# A nanobody against a DUF190 domain-containing protein

A methionine in an acidic loop was the most distinctive residue of this site on the target, a DUF190 domain-containing protein from Actinomycetes. Nothing described here comes from a binding experiment: structures and outcomes alike were computed.

Target sequence: MTPRALVPACRLTVTVLNRSRWKHTPLYVEILTRAKRYGLRNATVLRAVEGFGADGVVGTARVLGLGDRAPLMLVMTDEEPRISGFLDELDPLMEIESMVVERVHQVVVSVPGAGQQMQERA

Starting nanobody: QVQLQESGGGLVQPGGSLRLSCAASGSISRIYASGWYRQTPGNQRELVATISKKGKTDYADSLKGRFTISRENAENTVYLQMNSLKPEDTAIYYCKYLASPRGTIIESYWGQGTQVTVSS

The predicted pose of the binder on its target:
């Protein structure tokens, strides 16, 4: 049986609309590019089938021509100091709908002799 | 939660100036950014100016340095100084805050809007 560890981490979820842009670039692409340049451990973009925000208007990708308001979520996980620093890299992207920061634990499966490697990270 | 109130709009002649203000009230743990948008009939809202938590500003290219966004110390209030106004600047101006009332969720908050009319 392989030993398991729960390692503290921080998850950032950024919600944007499909139509939102930063200058000439789709906003979700800009955020993903910044996350990669910053060196976050991971970042994943999720397309919503449909959703709504504070204005209550449902955006949906199920109907042609109505997908502009459909939400996209970017989910990023890293150590808390890295996520806190990355929030400064999102400044001032005003077209972001919301951002949520969560403290989480990641499951890490230890291999015999591999435990010391968990503390070395660029 | 967070409530925004714009003021300072009105009727002005071409070449004139107006200063818009937006006061935020309610439960506010943190403000990440504030900005101004404007909207003309039949068009989408467009970003005019932003100011970040650290004071960094950004402006729509079409304004050519005529507008200045600023923020007052200790008073959740953001301003838009609009100079050399043109008839094309006629719009409803909305303030927007990206802020967190409780510290863990950052969301967008909008004002009700203030009308600016530049008569030619």

Residues are numbered sequentially along each chain, without an antibody numbering scheme.

In the starting model, the binder's T50, K96 and L98 packed around that methionine, M94, and K96 also hydrogen-bonded to its backbone. Nearby, the binder's Y37 and S52 hydrogen-bonded to the target's E95 and D91, respectively, while its K54 formed a salt bridge with D88. CDR3 ran along the following target strand, pairing backbone to backbone through T104 with V101 and I106 with M99. Each variant was built on, and compared with, the current lead, initially this design.

## 1. S34V + L98Y

Predicted binding was reduced. The binder's L98 had packed against the target's M94, which S34 only grazed. Both replacements were bulkier and may have crowded the methionine, but the variant could not be placed reliably on the target.

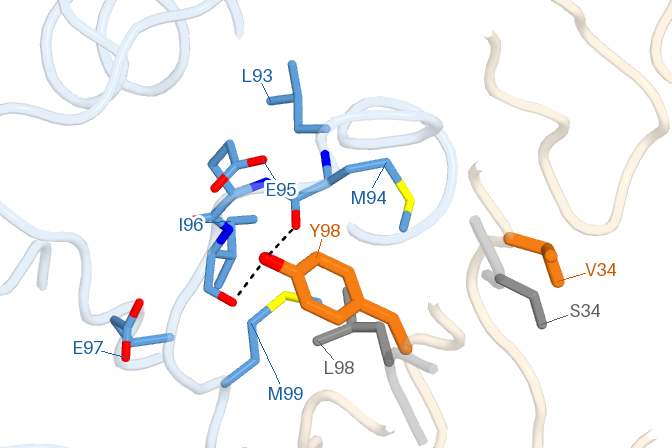
Binder substitutions L98Y and S34V beside M94 and I96, with old side chains gray, new ones orange and target residues blue. Throughout, dashed lines are the polar contacts of just the one model drawn; a bond that most other predictions lack is treated as absent in the text.

## 2. S34D + S52F + K96E + I106F

This combination was expected to reduce affinity sharply, and no dependable binding mode emerged. The binder gave up the S52 hydroxyl that bonded to the target's D91 and the K96 amine that bonded to M94's backbone. Two new carboxylates beside an acidic loop were plausibly unfavorable too.

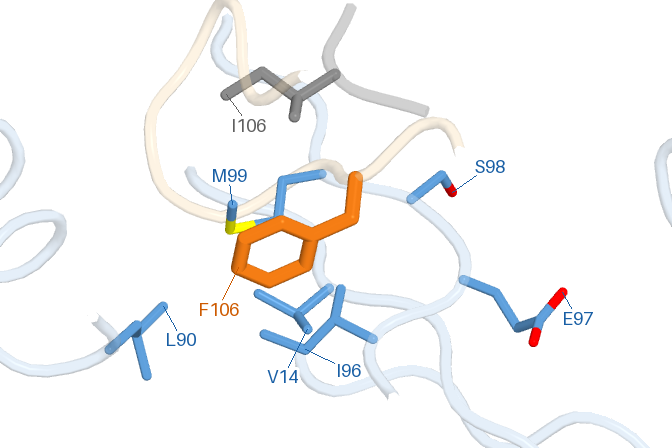
I106F near the target's I96 and M99, with the variant laid onto the earlier design's pose.

## 3. A33Y + S34R + K96F + I106Y

The variant was far inferior by the score, with an uncertain pose. The binder's small A33 and S34, both at the edge of the target's M94, became large residues, and phenylalanine could not reproduce K96's hydrogen bond. Crowding or that missing donor could explain the result.

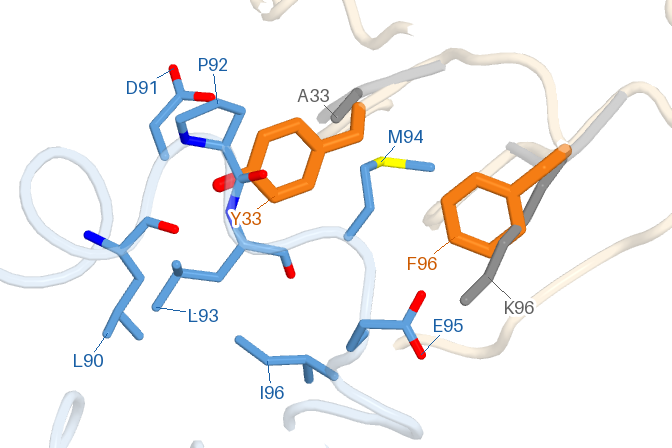
A33Y and K96F near the target's P92 and M94, with the variant superimposed on the earlier pose.

## 4. K96R + L98I

These substitutions were predicted to be deleterious. They preserved charge and hydrophobicity but reshaped two binder side chains that had packed on the target's M94. No convincing complex was obtained, suggesting that shape mattered at one or both positions.

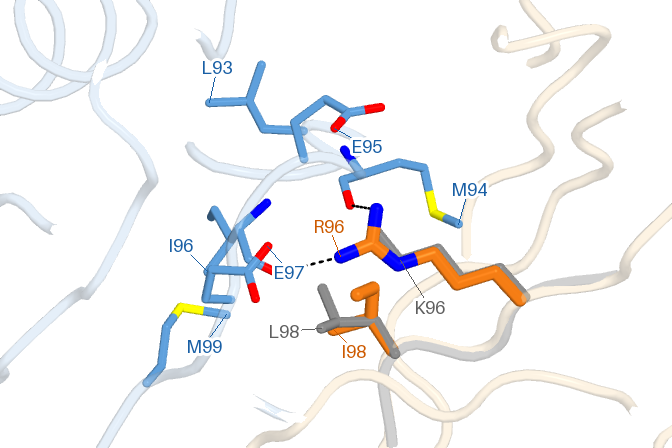
K96R and L98I beside the target's M94 and I96.

## 5. I106V + S108P

Predicted binding was improved, and this variant became the current lead. The binder's V106 retained both the packing and the backbone hydrogen bond with the target's M99. P108 gave up serine's hydrogen bond to the I96 backbone and only brushed the target's A54, I96 and E97.

Elsewhere, the binder's A33 came to pack on P92 and its K53 made a backbone hydrogen bond to D91, while its S52, K54 and T104 lost their bonds to D91, D88 and V101, respectively. This exchange did not clearly explain the gain. Proline may have stiffened CDR3, though neither substitution was tested alone.

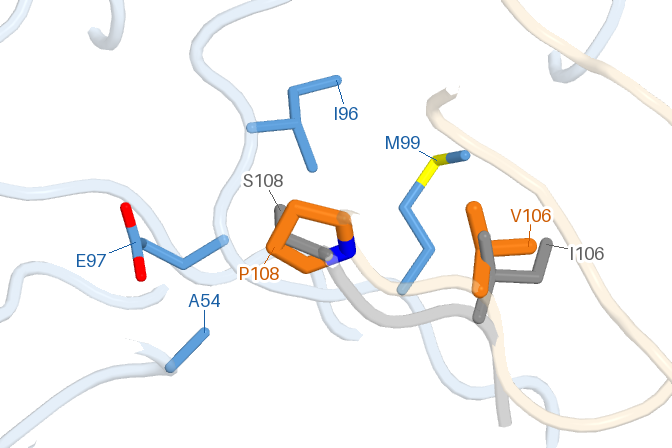
I106V and S108P alongside the target's A54, I96, E97 and M99.

## 6. R30K + Y32F + K53T + K96D

A large loss of affinity was predicted, without a trustworthy pose. In the current lead, the binder's R30 formed a salt bridge with the target's D88, Y32 packed on L87 and M99, and K53 bonded to D91. K96D was the most drastic change chemically, replacing the donor to M94's backbone with a negative charge, but its share was unresolved.

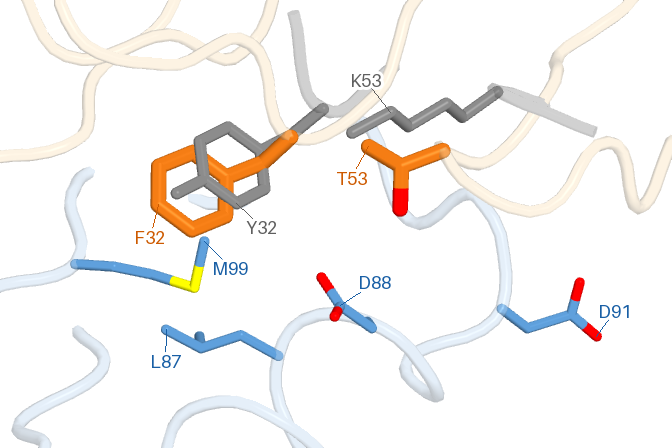
Y32F and K53T near the target's L87, D91 and M99.

## 7. A33R + S52A + K56R + D58S

This set was expected to enhance affinity, and all four substitutions were carried into the current lead. Where the binder's A33 had packed on P92 and M94, R33 lay along the target from D91 to M94, forming a salt bridge with D91 and a hydrogen bond to the L93 backbone. R56 added another bridge to D91, whereas K56 had made no lasting contact.

The binder's A52 only skimmed D91, giving up serine's packing there and on P92. S58 exchanged aspartate's salt bridge with the target's K23 for packing on P92. The binder's L47 and L98 gained packing on M94, and K54 recovered its bridge to D88, although K53's bond to D91 disappeared. Better charge complementarity with the acidic loop was a likely explanation, but the credit belonged to the set.

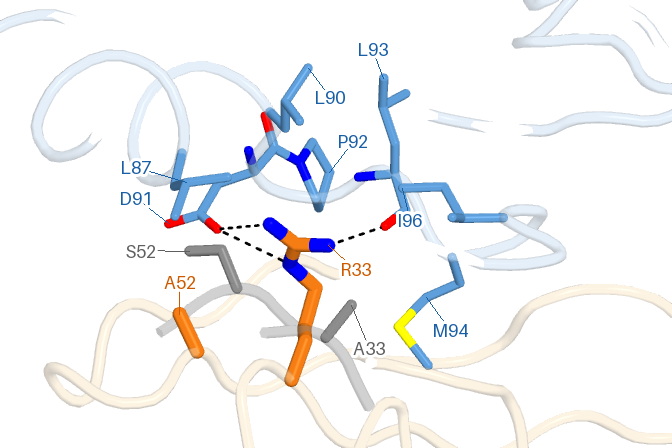
A33R and S52A against the target loop from D91 to M94.

## 8. Y32N + L98F

Predicted binding was greatly reduced, and the pose became unreliable. The binder's Y32 had packed on the target's M99, and L98 on M94 and I96. Asparagine offered less hydrophobic surface, while phenylalanine's rigid ring may have fitted poorly in the leucine's place.

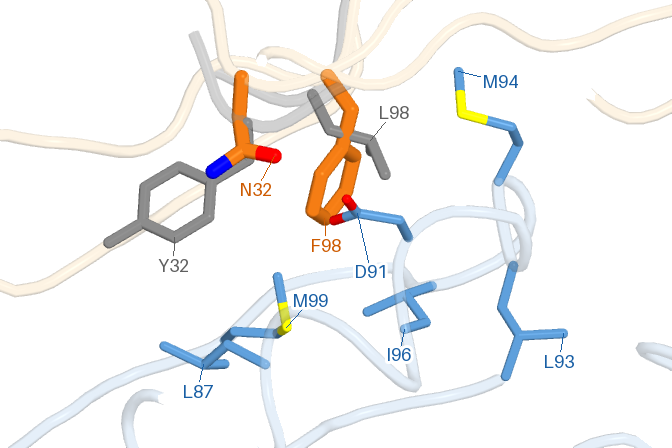
L98F and Y32N near the target's M94, I96 and M99.

## 9. Y32W + R33Y + T50L + L98P

By the score this variant was much inferior, and it had no credible placement. Tyrosine could not replace the salt bridge between the binder's R33 and the target's D91. The other substitutions altered residues packing on P92, M94, I96 and M99, leaving several possible causes.

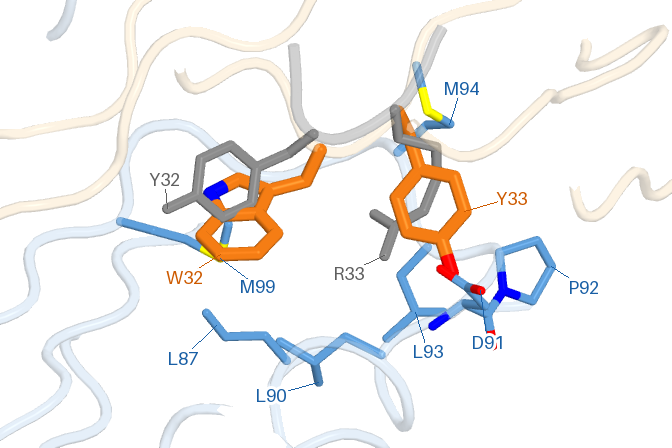
R33Y and Y32W near the target's D91 and M99, with the variant overlaid on the earlier pose.

## 10. K96R + T104N

The pair was predicted to be strongly deleterious. The nanobody adopted a different pose, in which R96 formed a salt bridge with the target's D91 instead of lysine's contacts with M94. N104, like the threonine before it, only brushed the target strand. A new salt bridge evidently did not guarantee a better complex.

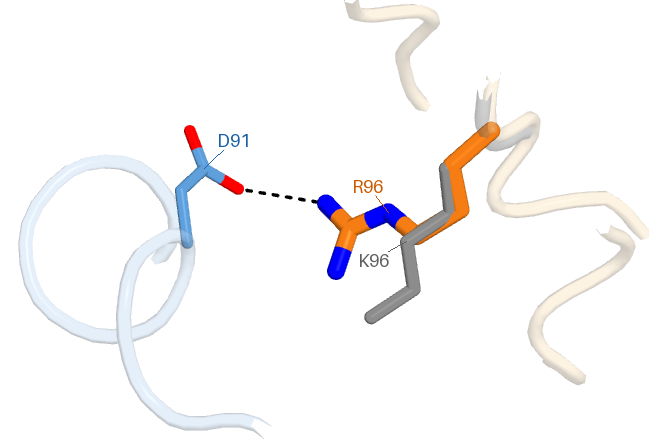
K96R and the target's D91, with the old binder laid onto the new pose.

## 11. Y32D + T50R + S58V + P108V

Affinity was expected to fall substantially, and no reliable complex was found. All four binder positions had provided packing: Y32 on the target's M99, T50 on P92 and M94, S58 on P92, and P108 on E97. Placing charges against the two methionines may have been costly.

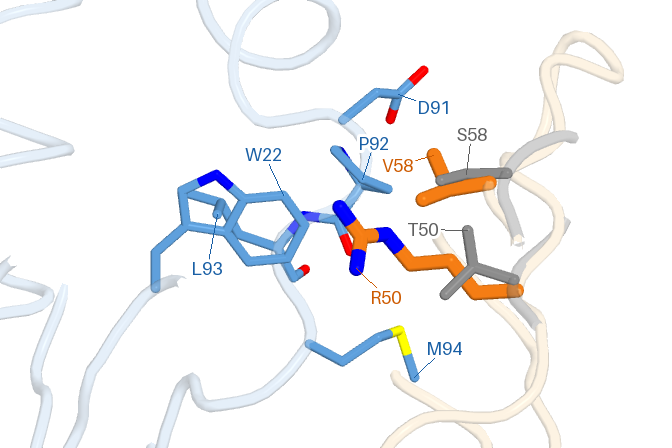
T50R and S58V near the target's P92 and M94, with the variant laid onto the earlier pose.

## 12. S29F + Y32N

Predicted binding was markedly reduced. Neither serine nor phenylalanine at binder position 29 made a persistent target contact, while N32 only grazed M99, where tyrosine had packed. The binder's R33 also traded packing on P92 for L90. Lost coverage of M99 was the simplest reading, although an indirect effect of F29 remained possible.

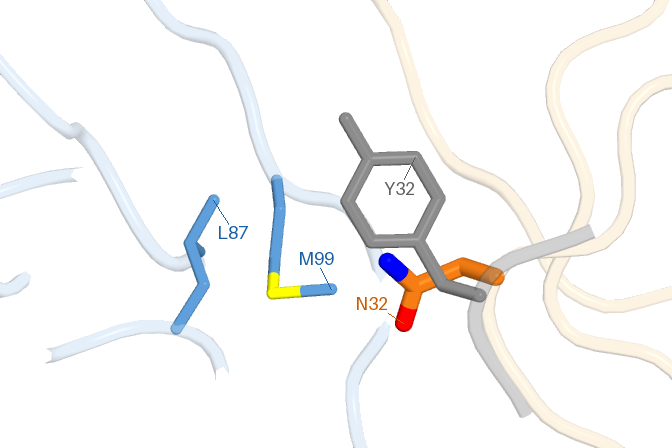
Y32N beside the target's L87 and M99.

## 13. Y32R + P108I

These changes were predicted to be highly deleterious and left the pose in doubt. Arginine brought charge to the binder position that packed on the target's hydrophobic M99. Isoleucine removed the proline that rested on E97, along with its backbone restraint. Either could have contributed.

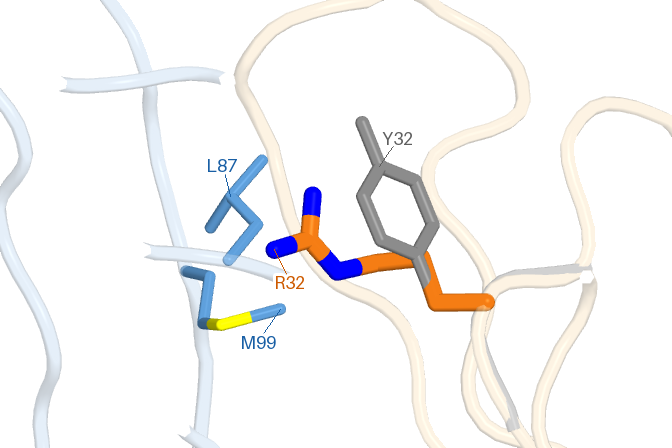
Y32R near the target's L87 and M99, with the variant superimposed on the earlier pose.

## 14. Y32D + S58R

This variant scored as far inferior and was modelled in a different pose. The binder's D32 made no sustained target contact, so tyrosine's packing on M99 was gone. R58 lay loosely by the target's D88 and E89 without a salt bridge, whereas serine had packed on P92.

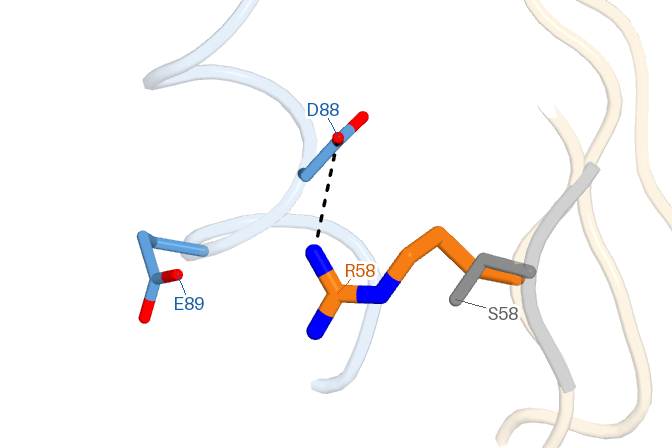
S58R near the target's D88 and E89, with the old binder laid onto the new pose.

## 15. Y32M + I105T

Predicted binding was essentially unchanged, and the current lead was retained. The binder's M32 kept the packing on the target's M99 and also reached L87, while T105 packed on V100 as isoleucine had. This suggested that hydrophobic contact at position 32 did not require an aromatic ring.

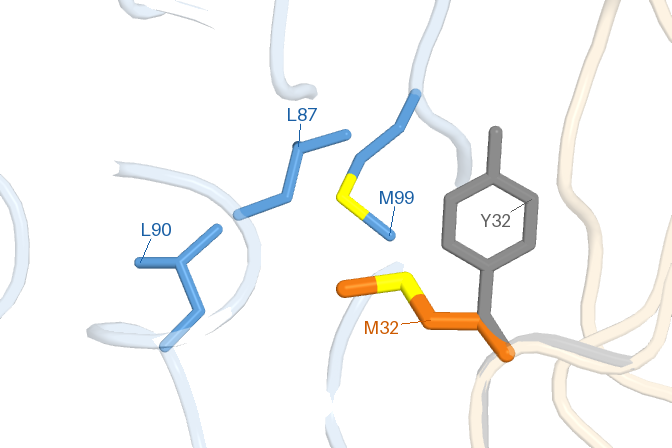
Y32M beside the target's L87, L90 and M99.

## 16. L98F + T104D

A steep drop in affinity was expected, with no dependable pose. Phenylalanine again replaced the binder leucine that fitted against the target's M94 and I96. T104 had only lightly touched M99, V100 and V101, but aspartate may have been unwelcome beside those nonpolar residues.

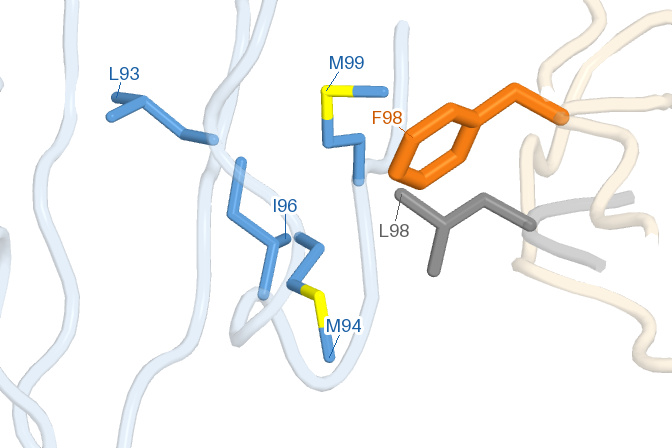
L98F near the target's M94, I96 and M99.

## 17. R56P + L98F

The prediction was strongly deleterious, and the placement uncertain. Proline removed the binder's R56 salt bridge to the target's D91 and may have distorted CDR2. L98F had now accompanied large predicted losses with different partners, which implicated the ring without isolating it.

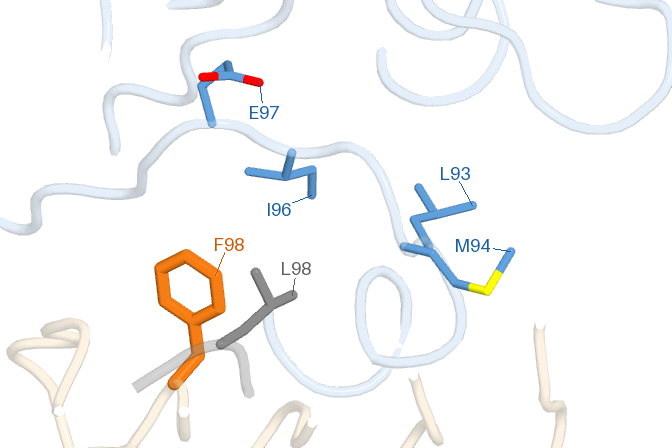
L98F beside the target's L93, M94 and I96.

## 18. G35S + T50L + R56P + L98M

Predicted binding was much reduced, again without a convincing pose. The binder's G35 had bordered the target's M94, and T50 and L98 had packed on it. Reshaping all three may have spoiled that fit, while R56P removed a salt bridge to D91.

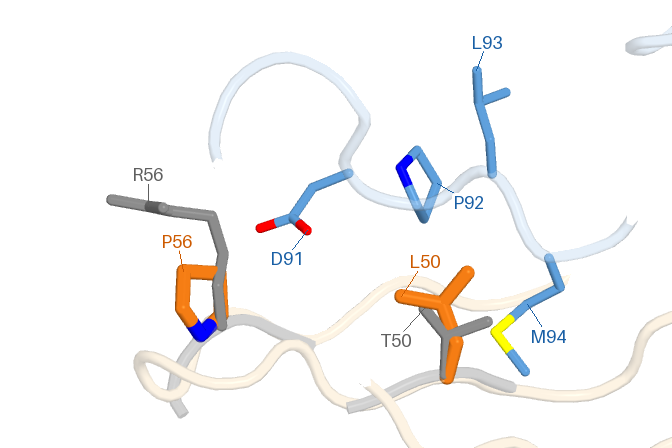
T50L and R56P near the target's D91, P92 and M94, with the variant overlaid on the earlier pose.

## The final design

Variant 7 was the best overall, carrying A33R + S52A + K56R + D58S + I106V + S108P. It was far superior to the start by the score, although its predicted interface was only moderately confident.

Final nanobody: QVQLQESGGGLVQPGGSLRLSCAASGSISRIYRSGWYRQTPGNQRELVATIAKKGRTSYADSLKGRFTISRENAENTVYLQMNSLKPEDTAIYYCKYLASPRGTIVEPYWGQGTQVTVSS

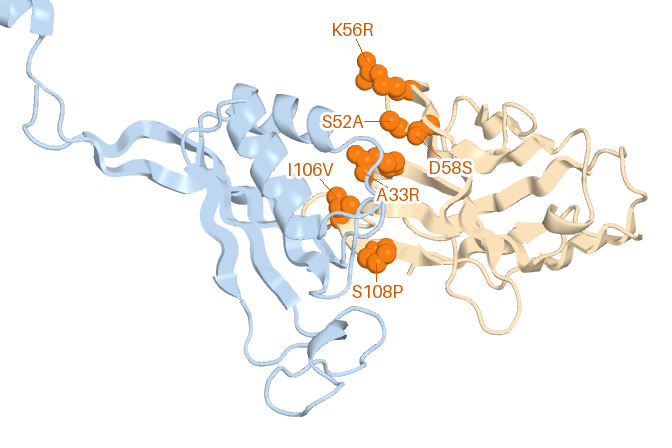
The whole final complex, with the target pale blue, the binder pale orange and side chains that differ from the start as orange spheres.

## What this target wants from a binder

The predictions favored a close fit around the target's M94, supplied by the binder's Y37, L47, T50, K96 and L98, with hydrogen bonds from K96 to its backbone and from Y37 to E95. Every variant that changed T50, K96 or L98 fared worse, though always alongside other substitutions.

They also favored positive charge at the acidic patch: binder R33 and R56 against D91, and K54 against D88, with small residues at 52 and 58. Along the target strand, the preferred arrangement was tyrosine or methionine at binder position 32 against M99, V106 pairing with M99's backbone, isoleucine or threonine at 105 on V100, and P108 against E97.

On this computed evidence, a design should avoid extra bulk close around M94, acidic replacements for K96, charged or small polar residues at position 32, and loss of the arginines that meet D91.